# Substitutions in a minibinder against a BolA/IbaG family protein

The target is a BolA/IbaG family iron-sulfur metabolism protein from unclassified Enterobacteriaceae.

Target sequence: MLQIKIKNKLKTIFNPVYLKIDSSNHVHNVIKSFKYHLNIIIVSDNFINQDFITRHRSIYNALTNELINDIHALSLHTYTIKEWKKL

Starting minibinder, the first template: MSEEFKVVIMKDGPIGIVGPMDPSKNSAVGFPIDKDVEVEFPNEKDGVKIMEIDKSEPEKVLDIVAEILKKSKRFTEEEKEDILKLVKELVEN

The two are predicted to dock like this:
């Protein structure tokens, strides 16, 4: 399943302390693409000293095939552990 | 709290990203786009094209994303509406 594949990829690459993936499945009828909107929350100290663009670029690069083939949109929320604790 | 939104096109993977530059939000909406999308971008940094839009002008973010999506052959009209809804939620919150 797509969520498990993405979860395993992100766990391997970013070693997050917290990772949540939610999906909205928009089944566009018949012969269609079964494309997803995903919401991802990821907490990892790999993001330390990285600005917004750098963090999000690294995640999008990790998921390039999934974004091209399976996902029409991705809402992404990135945090270091320190940032997450302030929430 | 004068923040800017960035509309970003990545050269390595043709991905559009819209997100605030405010670290406290740390959120973005990303979507795939065709490599040949022609939208004028004033800046390029580290292989990505960047347009910065003042937070007071969220409608300009929606206009740019709509222009990108209009030029894309990848999405149905329903998918374009979904992406615009997500971007609207991002820029209005």
């Amino acid at each position: 399943m797509l969520q498990i594949k993405i979860k395993n990829k992100l766990k391997t690459i970013f070693n997050p302390v917290y990772l949540k993936i939610d999906s909205s499945n928009h089944v566009h009828n018949v012969i269609k693409s079964f494309k997803y909107h995903l919401n991802i929350i990821i907490v990892s100290d790999n993001f330390i000293n990285q600005d917004f663009i750098t963090r999000h670029r690294s995640i999008y690069n990790a998921l390039t095939n999934e974004l091209i083939n399976d996902i029409h949109a991705l809402s992404l929320h990135t945090y270091t552990i320190k940032e997450w604790k302030k929430l | 709290m004068s923040e800017e939104f960035k509309v970003v096109i990545m050269k390595d993977g043709p991905i559009g990203i819209v997100g605030p530059m405010d670290p406290s939000k740390n959120s973005a909406v990303g979507f795939p786009i065709d490599k040949d999308v022609e939208v004028e971008f004033p800046n390029e940094k580290d292989g990505v094209k960047i347009m910065e839009i003042d937070k007071s002008e969220p409608e300009k973010v929606l206009d740019i994303v709509a222009e990108i999506l209009k030029k894309s052959k990848r999405f149905t009209e329903e998918e374009k509406e979904d992406i615009l809804k997500l971007v609207k939620e991002l820029v209005e919150n």

All structures and binding outcomes here are computed predictions, not measurements.

## Strand 5 and helix 2

The first mutant of the binder, V48Q with E78L, is predicted to bind about as well as the template. On strand 5, V48 rests against target R57, and glutamine replaces that contact with a hydrogen bond. On helix 2, E78 hydrogen-bonds to target H28, whereas leucine lies against target I31 and binder D82 takes over the histidine. These exchanges may simply balance out, and neither substitution is kept.

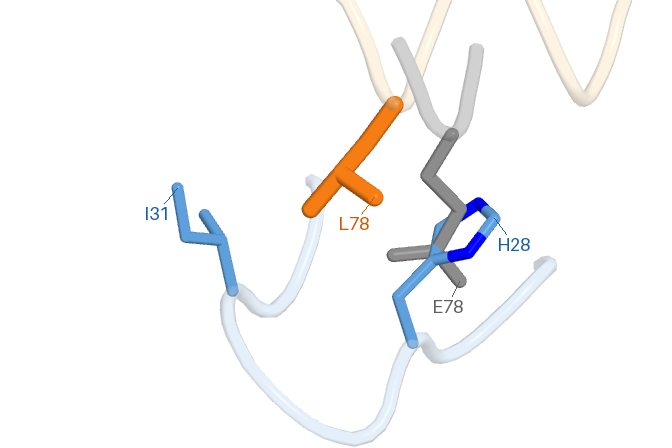
E78L near target H28 and I31, with the old side chain gray, the new one orange and target residues blue. Here and below, any dashes link polar atoms that lie close in one sampled model; the discussion ignores those that don't recur across predictions.

## The paired edge of strand 3

For this binder, A28V with L86K is predicted to hinder binding. Strand 3 pairs with a target strand, and A28 takes part by bonding to the backbone of target L76 while touching target F52. L86, on helix 2, leans on target H37. The mutant cannot be placed reliably on the target, so its contacts are unknown. A branched valine might crowd the paired strands, or lysine might suit the histidine surface poorly.

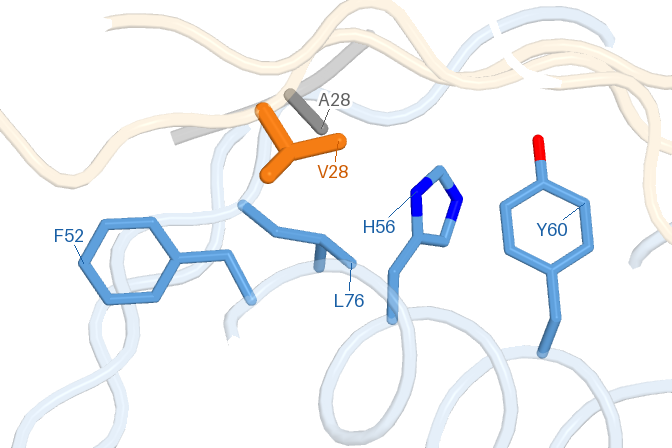
A28V with target F52, H56, Y60 and L76.

With N26S and V29F, binding is expected to decrease relative to the template. Binder N26 holds the backbone of target T78 through both its main chain and its side chain, while V29 only grazes target Y60, L74 and S75. No dependable complex emerges for the mutant. Serine may be too short to replace the amide's hydrogen bond, and phenylalanine may be too bulky beside the pairing.

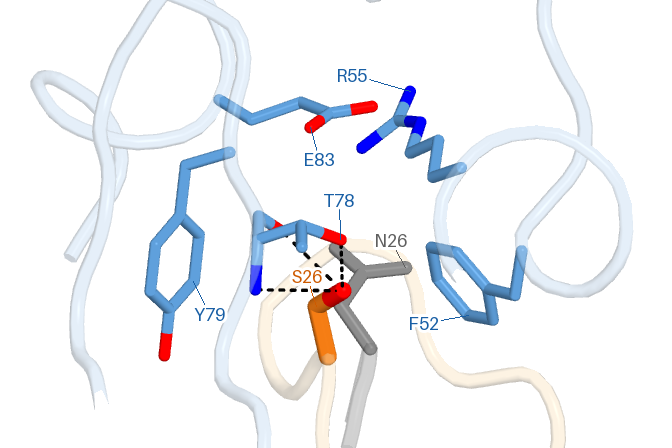
N26S with target F52, R55, T78, Y79 and E83.

Should S27Y and V29S be made, recognition of the target is predicted to deteriorate. Binder S27 sits against target H77, and V29 lies on the same face of strand 3. Again the mutant's placement is uncertain. Tyrosine needs far more room than serine, and losing valine removes a good strand former, so either could unsettle this edge. The starting design remains the template.

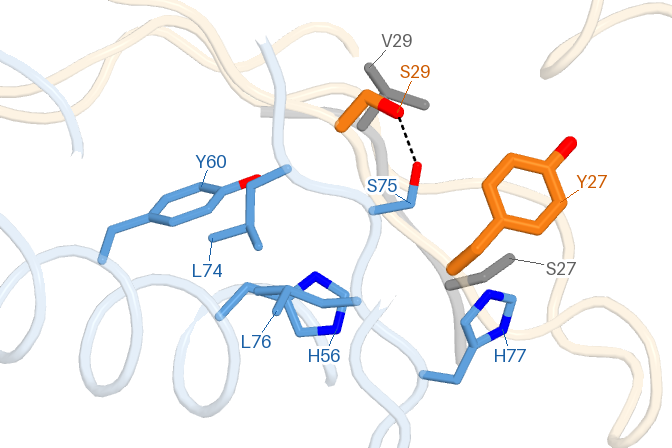
S27Y and V29S with target H56, Y60 and L74 through H77.

## The sheet face and its loops

The I17A and F75T mutant is modelled as better able to bind the target. On strand 2, alanine keeps the contact that I17 makes with target Y60. In the loop, threonine gives up the contact of F75 with target H72. Binder M10 shifts from target R57 toward F52 and I53, and binder D12 settles against that arginine, while the backbone of G30 loses its hydrogen bond to target Y60.

Smaller side chains may let the sheet seat differently, but the contacts do not clearly explain the gain, and neither substitution can be credited alone. Both enter the template.

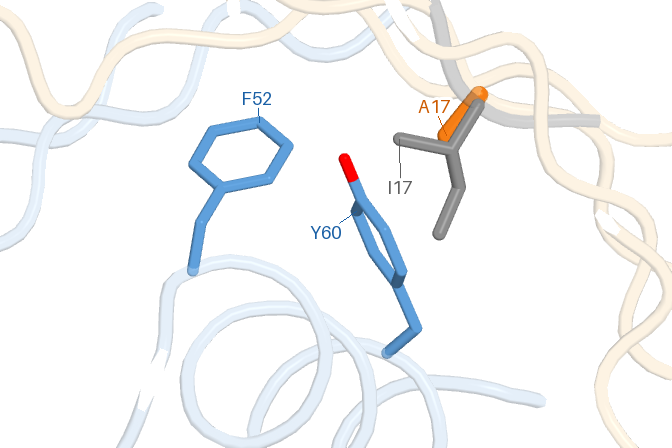
I17A with target F52 and Y60.

For G30L with T75H, the computed result is weaker binding. Leucine preserves the glycine's backbone bond to target L74 and adds side-chain contact with target L74 and L76. Neither threonine nor histidine at position 75 holds the target steadily. Meanwhile, binder V8 reaches target I53, M10 returns from target F52 and I53 to R57, and D12 loses its close fit against that arginine. This rearrangement may cost more than the leucine supplies.

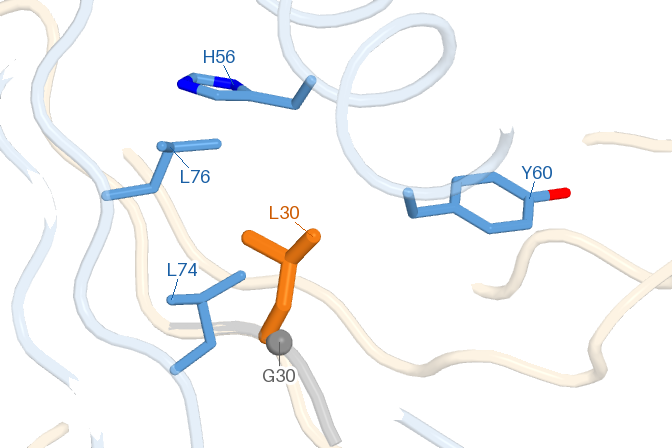
G30L with target H56, Y60, L74 and L76.

The K6L and G30L mutant is a weaker predicted binder than the template. K6, on strand 1, has no persistent partner in this template, and its replacement reaches target F52. L30 retains the strand pairing and meets target H56 and L76. Despite the added nonpolar contact, binder M10 and D12 undergo the same changes as in the preceding mutant.

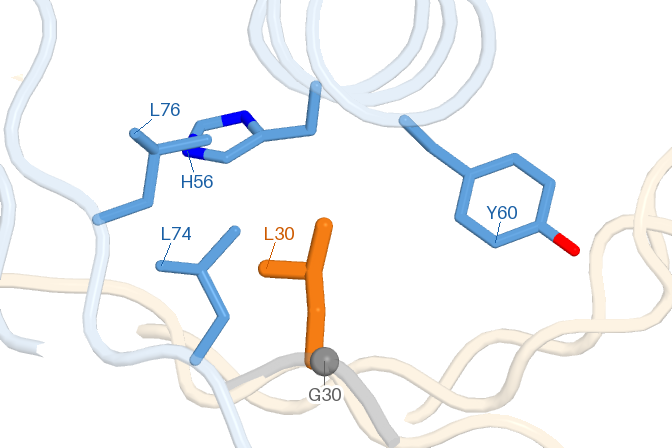
G30L beside target H56, Y60, L74 and L76.

Combining E4K with G30L hinders binding in the prediction. Binder position 4 makes no lasting target contact with either charge, while L30 lies against target H56, L74 and L76. The changes at binder M10 and D12 recur. Their appearance in all three pairs suggests that leucine alters how this particular template sits, although each pair has a second substitution that could contribute. None of them is carried forward.

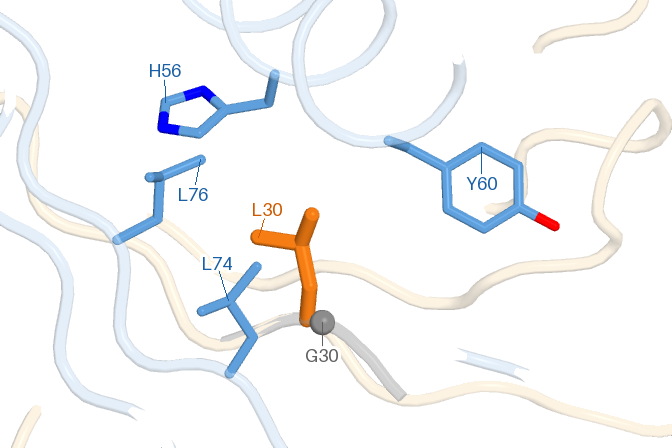
G30L among target H56, Y60, L74 and L76.

Once D12P and V29E are introduced, binding is expected to fall far below that of the template. Binder D12 forms a salt bridge with target R57, which proline cannot do, and proline also restricts the loop's backbone. Glutamate at position 29 would bring a charge near target Y60 and L74, where it might be poorly solvated. Both explanations are tentative, since the mutant has no trustworthy bound arrangement, and the pair is dropped.

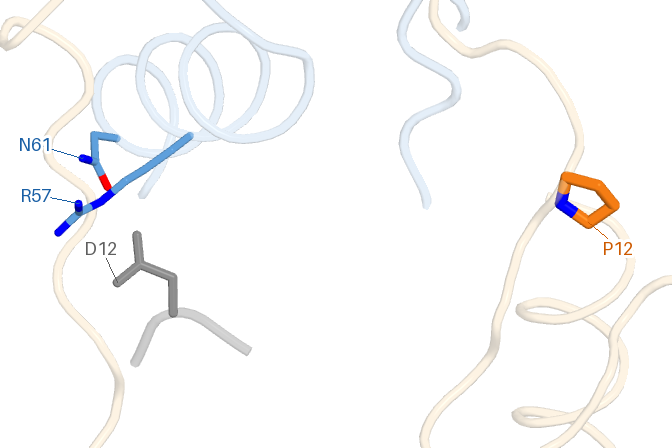
D12P with target R57 and N61, the mutant laid onto the earlier design's pose.

Should P14G and P20I be made, predicted recognition improves greatly. P14 contacts target I68 from a loop, whereas glycine only brushes target T64, and neighbouring binder I15 moves from target Y60 to I68. On strand 2, P20 skims target F52, and isoleucine finds no steady partner. Binder V8 now meets target I53, while M10 leaves target F52 and I53 for R57.

Glycine may let the loop relax, and isoleucine may regularize the strand by restoring the backbone NH that proline lacks. The benefit looks indirect and cannot be divided between them. Both substitutions join the template.

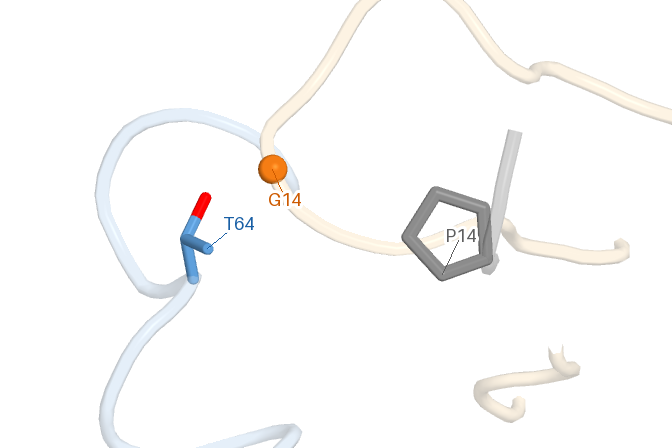
P14G with target T64, the old binder laid onto the new pose.

## Helix 2 and the middle of strand 3

The E78T and D82Q mutant is modelled as about equally able to bind the target. E78 has no stable contact in this template, and threonine gains none. Glutamine keeps the hydrogen bond that D82 makes to target H72, suggesting that a neutral polar group can serve there. The template is unchanged.

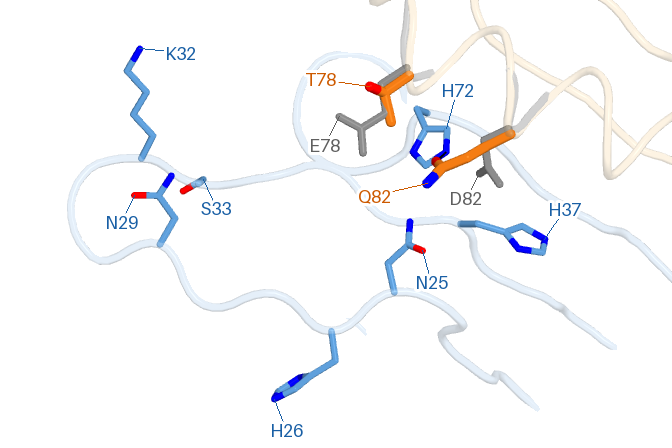
D82Q and E78T with target residues including H26, S33, H37 and H72.

For G30L alone, the computed result is tighter binding. The backbone bond to target L74 persists, and leucine lies against target Y60, L74 and L76, a hydrophobic patch that glycine has no side chain to cover. Target Y60 also changes hydrogen-bond partners, leaving the backbone of binder residues 30 and 31 and engaging that of M10 and D12.

Here the gain belongs to a single substitution, and G30L enters the template. The earlier leucine mutants had both prolines and an additional substitution each. Removing the prolines plausibly helps the sheet accommodate leucine, although those additional substitutions could also account for the difference.

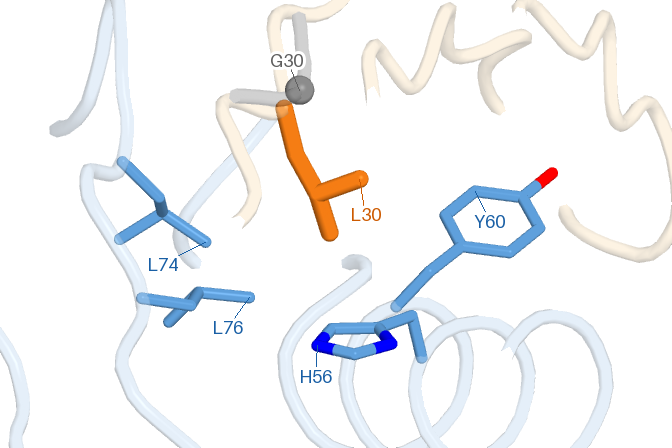
G30L alongside target H56, Y60, L74 and L76.

## The rim of the interface

The V48M and E79N mutant is essentially no different from the template in predicted binding. Methionine keeps the valine's contact with target R57 and extends to target I53, while binder D12 fits less closely against the arginine. Asparagine touches target H72 just as E79 does, so that contact seems not to need a charge. Neither substitution is retained.

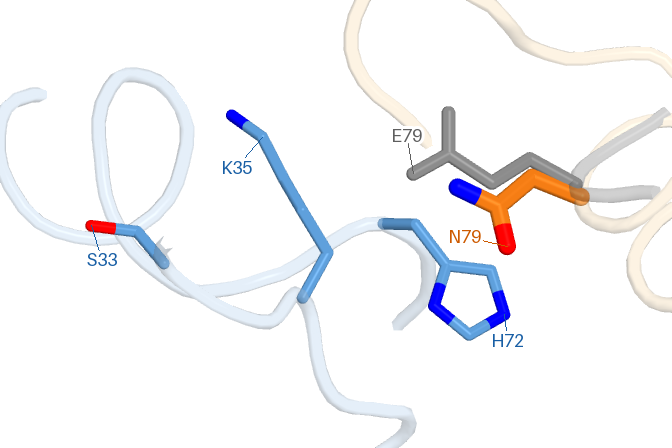
E79N with target S33, K35 and H72.

For this binder, K25N is predicted to be roughly neutral. Both lysine and asparagine make only glancing contact with target H77 and Y79, which fits a tolerant loop position. Binder S27 trades its hydrogen bond to target H77 for simple contact, and E78 eases away from target H28. The template keeps lysine.

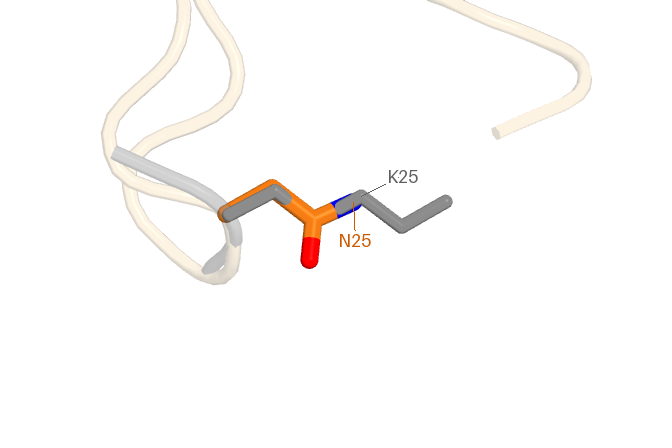
K25N, with no target residue close enough to be drawn.

With D46E and L86V, binding is expected to stay about level with the template. The backbone at binder position 46 still bonds to target R57, and the longer glutamate adds a salt bridge. Valine preserves the leucine's contact with target H37. Binder D82 gains a hydrogen bond to that histidine, while S27 loses its own to target H77. The new salt bridge may add little because the arginine already pairs with binder D12. Neither change is kept.

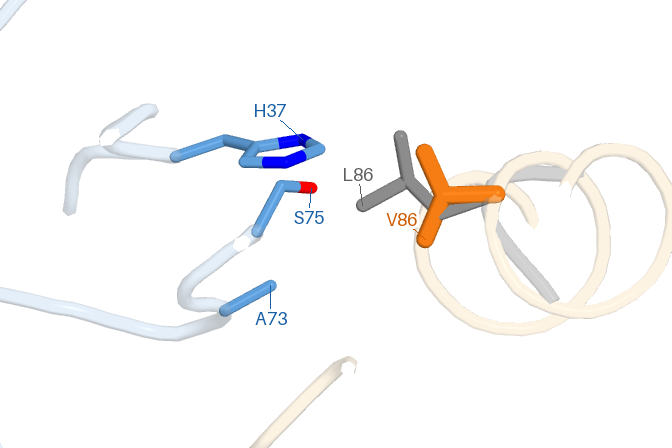
L86V with target H37, A73 and S75.

Should P32Q be made, recognition is predicted to worsen. P32, on strand 3, nestles against target L67 and H72, whereas glutamine contacts target I68 instead. Farther away, binder M10 loses its backbone bond to target Y60, and D12 loosens against target Y60 and N61. The compact, rigid ring probably suits this site and helps position the sheet, so proline stays.

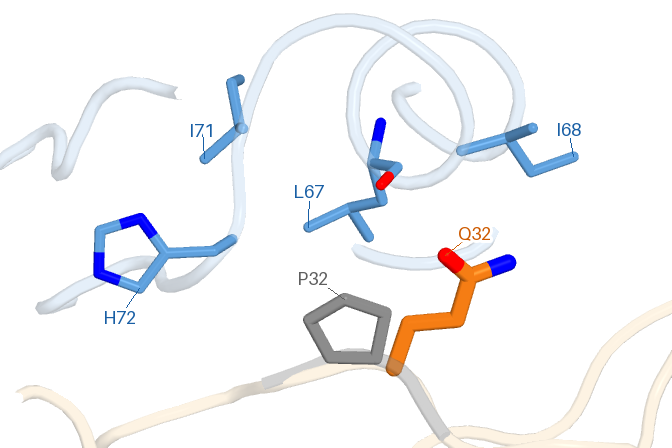
P32Q with target L67, I68, I71 and H72.

The R74K mutant is modelled as about as able to bind as the template. Binder R74 donates a hydrogen bond to the backbone of target I68 but lies near the positive charge of target K35. Lysine maintains neither interaction, so losing an attraction may be offset by relieving a repulsion. The substitution is not adopted.

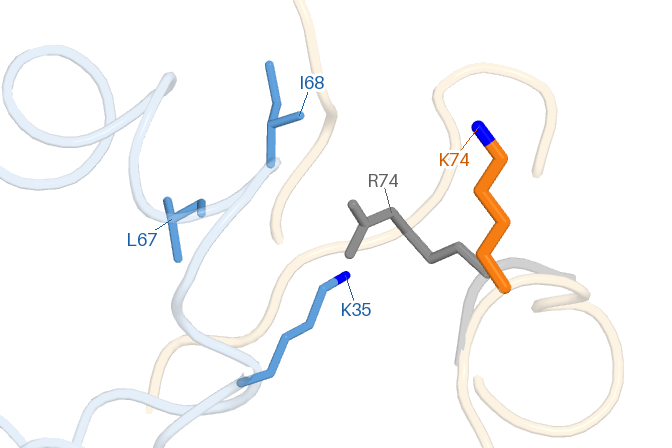
R74K with target K35, L67 and I68.

## The whole interface

The best design of the series carries P14G, I17A, P20I, G30L and F75T. It is predicted to bind far better than the starting design, and its interface is modelled with confidence.

Final sequence: MSEEFKVVIMKDGGIGAVGIMDPSKNSAVLFPIDKDVEVEFPNEKDGVKIMEIDKSEPEKVLDIVAEILKKSKRTTEEEKEDILKLVKELVEN

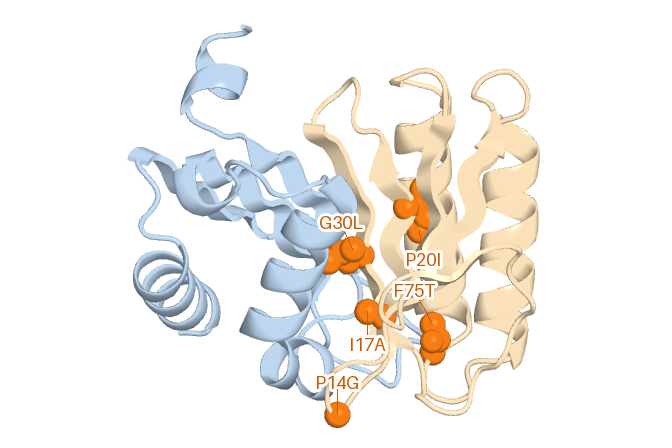
The final complex, with the target pale blue, the binder pale orange and side chains that differ from the start as orange spheres.

The predictions favor a binder whose strand 3 pairs with the target, joining binder positions 26, 28 and 30 to target T78, L76 and L74. The preferred strand has asparagine at 26, small residues at 27 and 28, valine at 29 and proline at 32. Leucine at 30 covers the hydrophobic patch around target Y60, but is favored only in the template that already has glycine at 14 and isoleucine at 20.

Beside that strand, the favored design lays nonpolar V8, M10, A17 and M21 against the target helix bearing F52, I53 and Y60, while acidic binder D12 pairs with target R57. The small residue at 17 is supported only together with threonine at 75. Binder positions 25, 46, 48, 74, 78, 79 and 82 accept the replacements tried with little predicted effect, even where contacts are added.

The predictions argue against glutamine at 32 and against retaining both prolines at 14 and 20. From paired substitutions only, they also caution against serine at 26, extra bulk at 27 or 28, an aromatic, small polar or acidic residue at 29, proline at 12 and lysine at 86.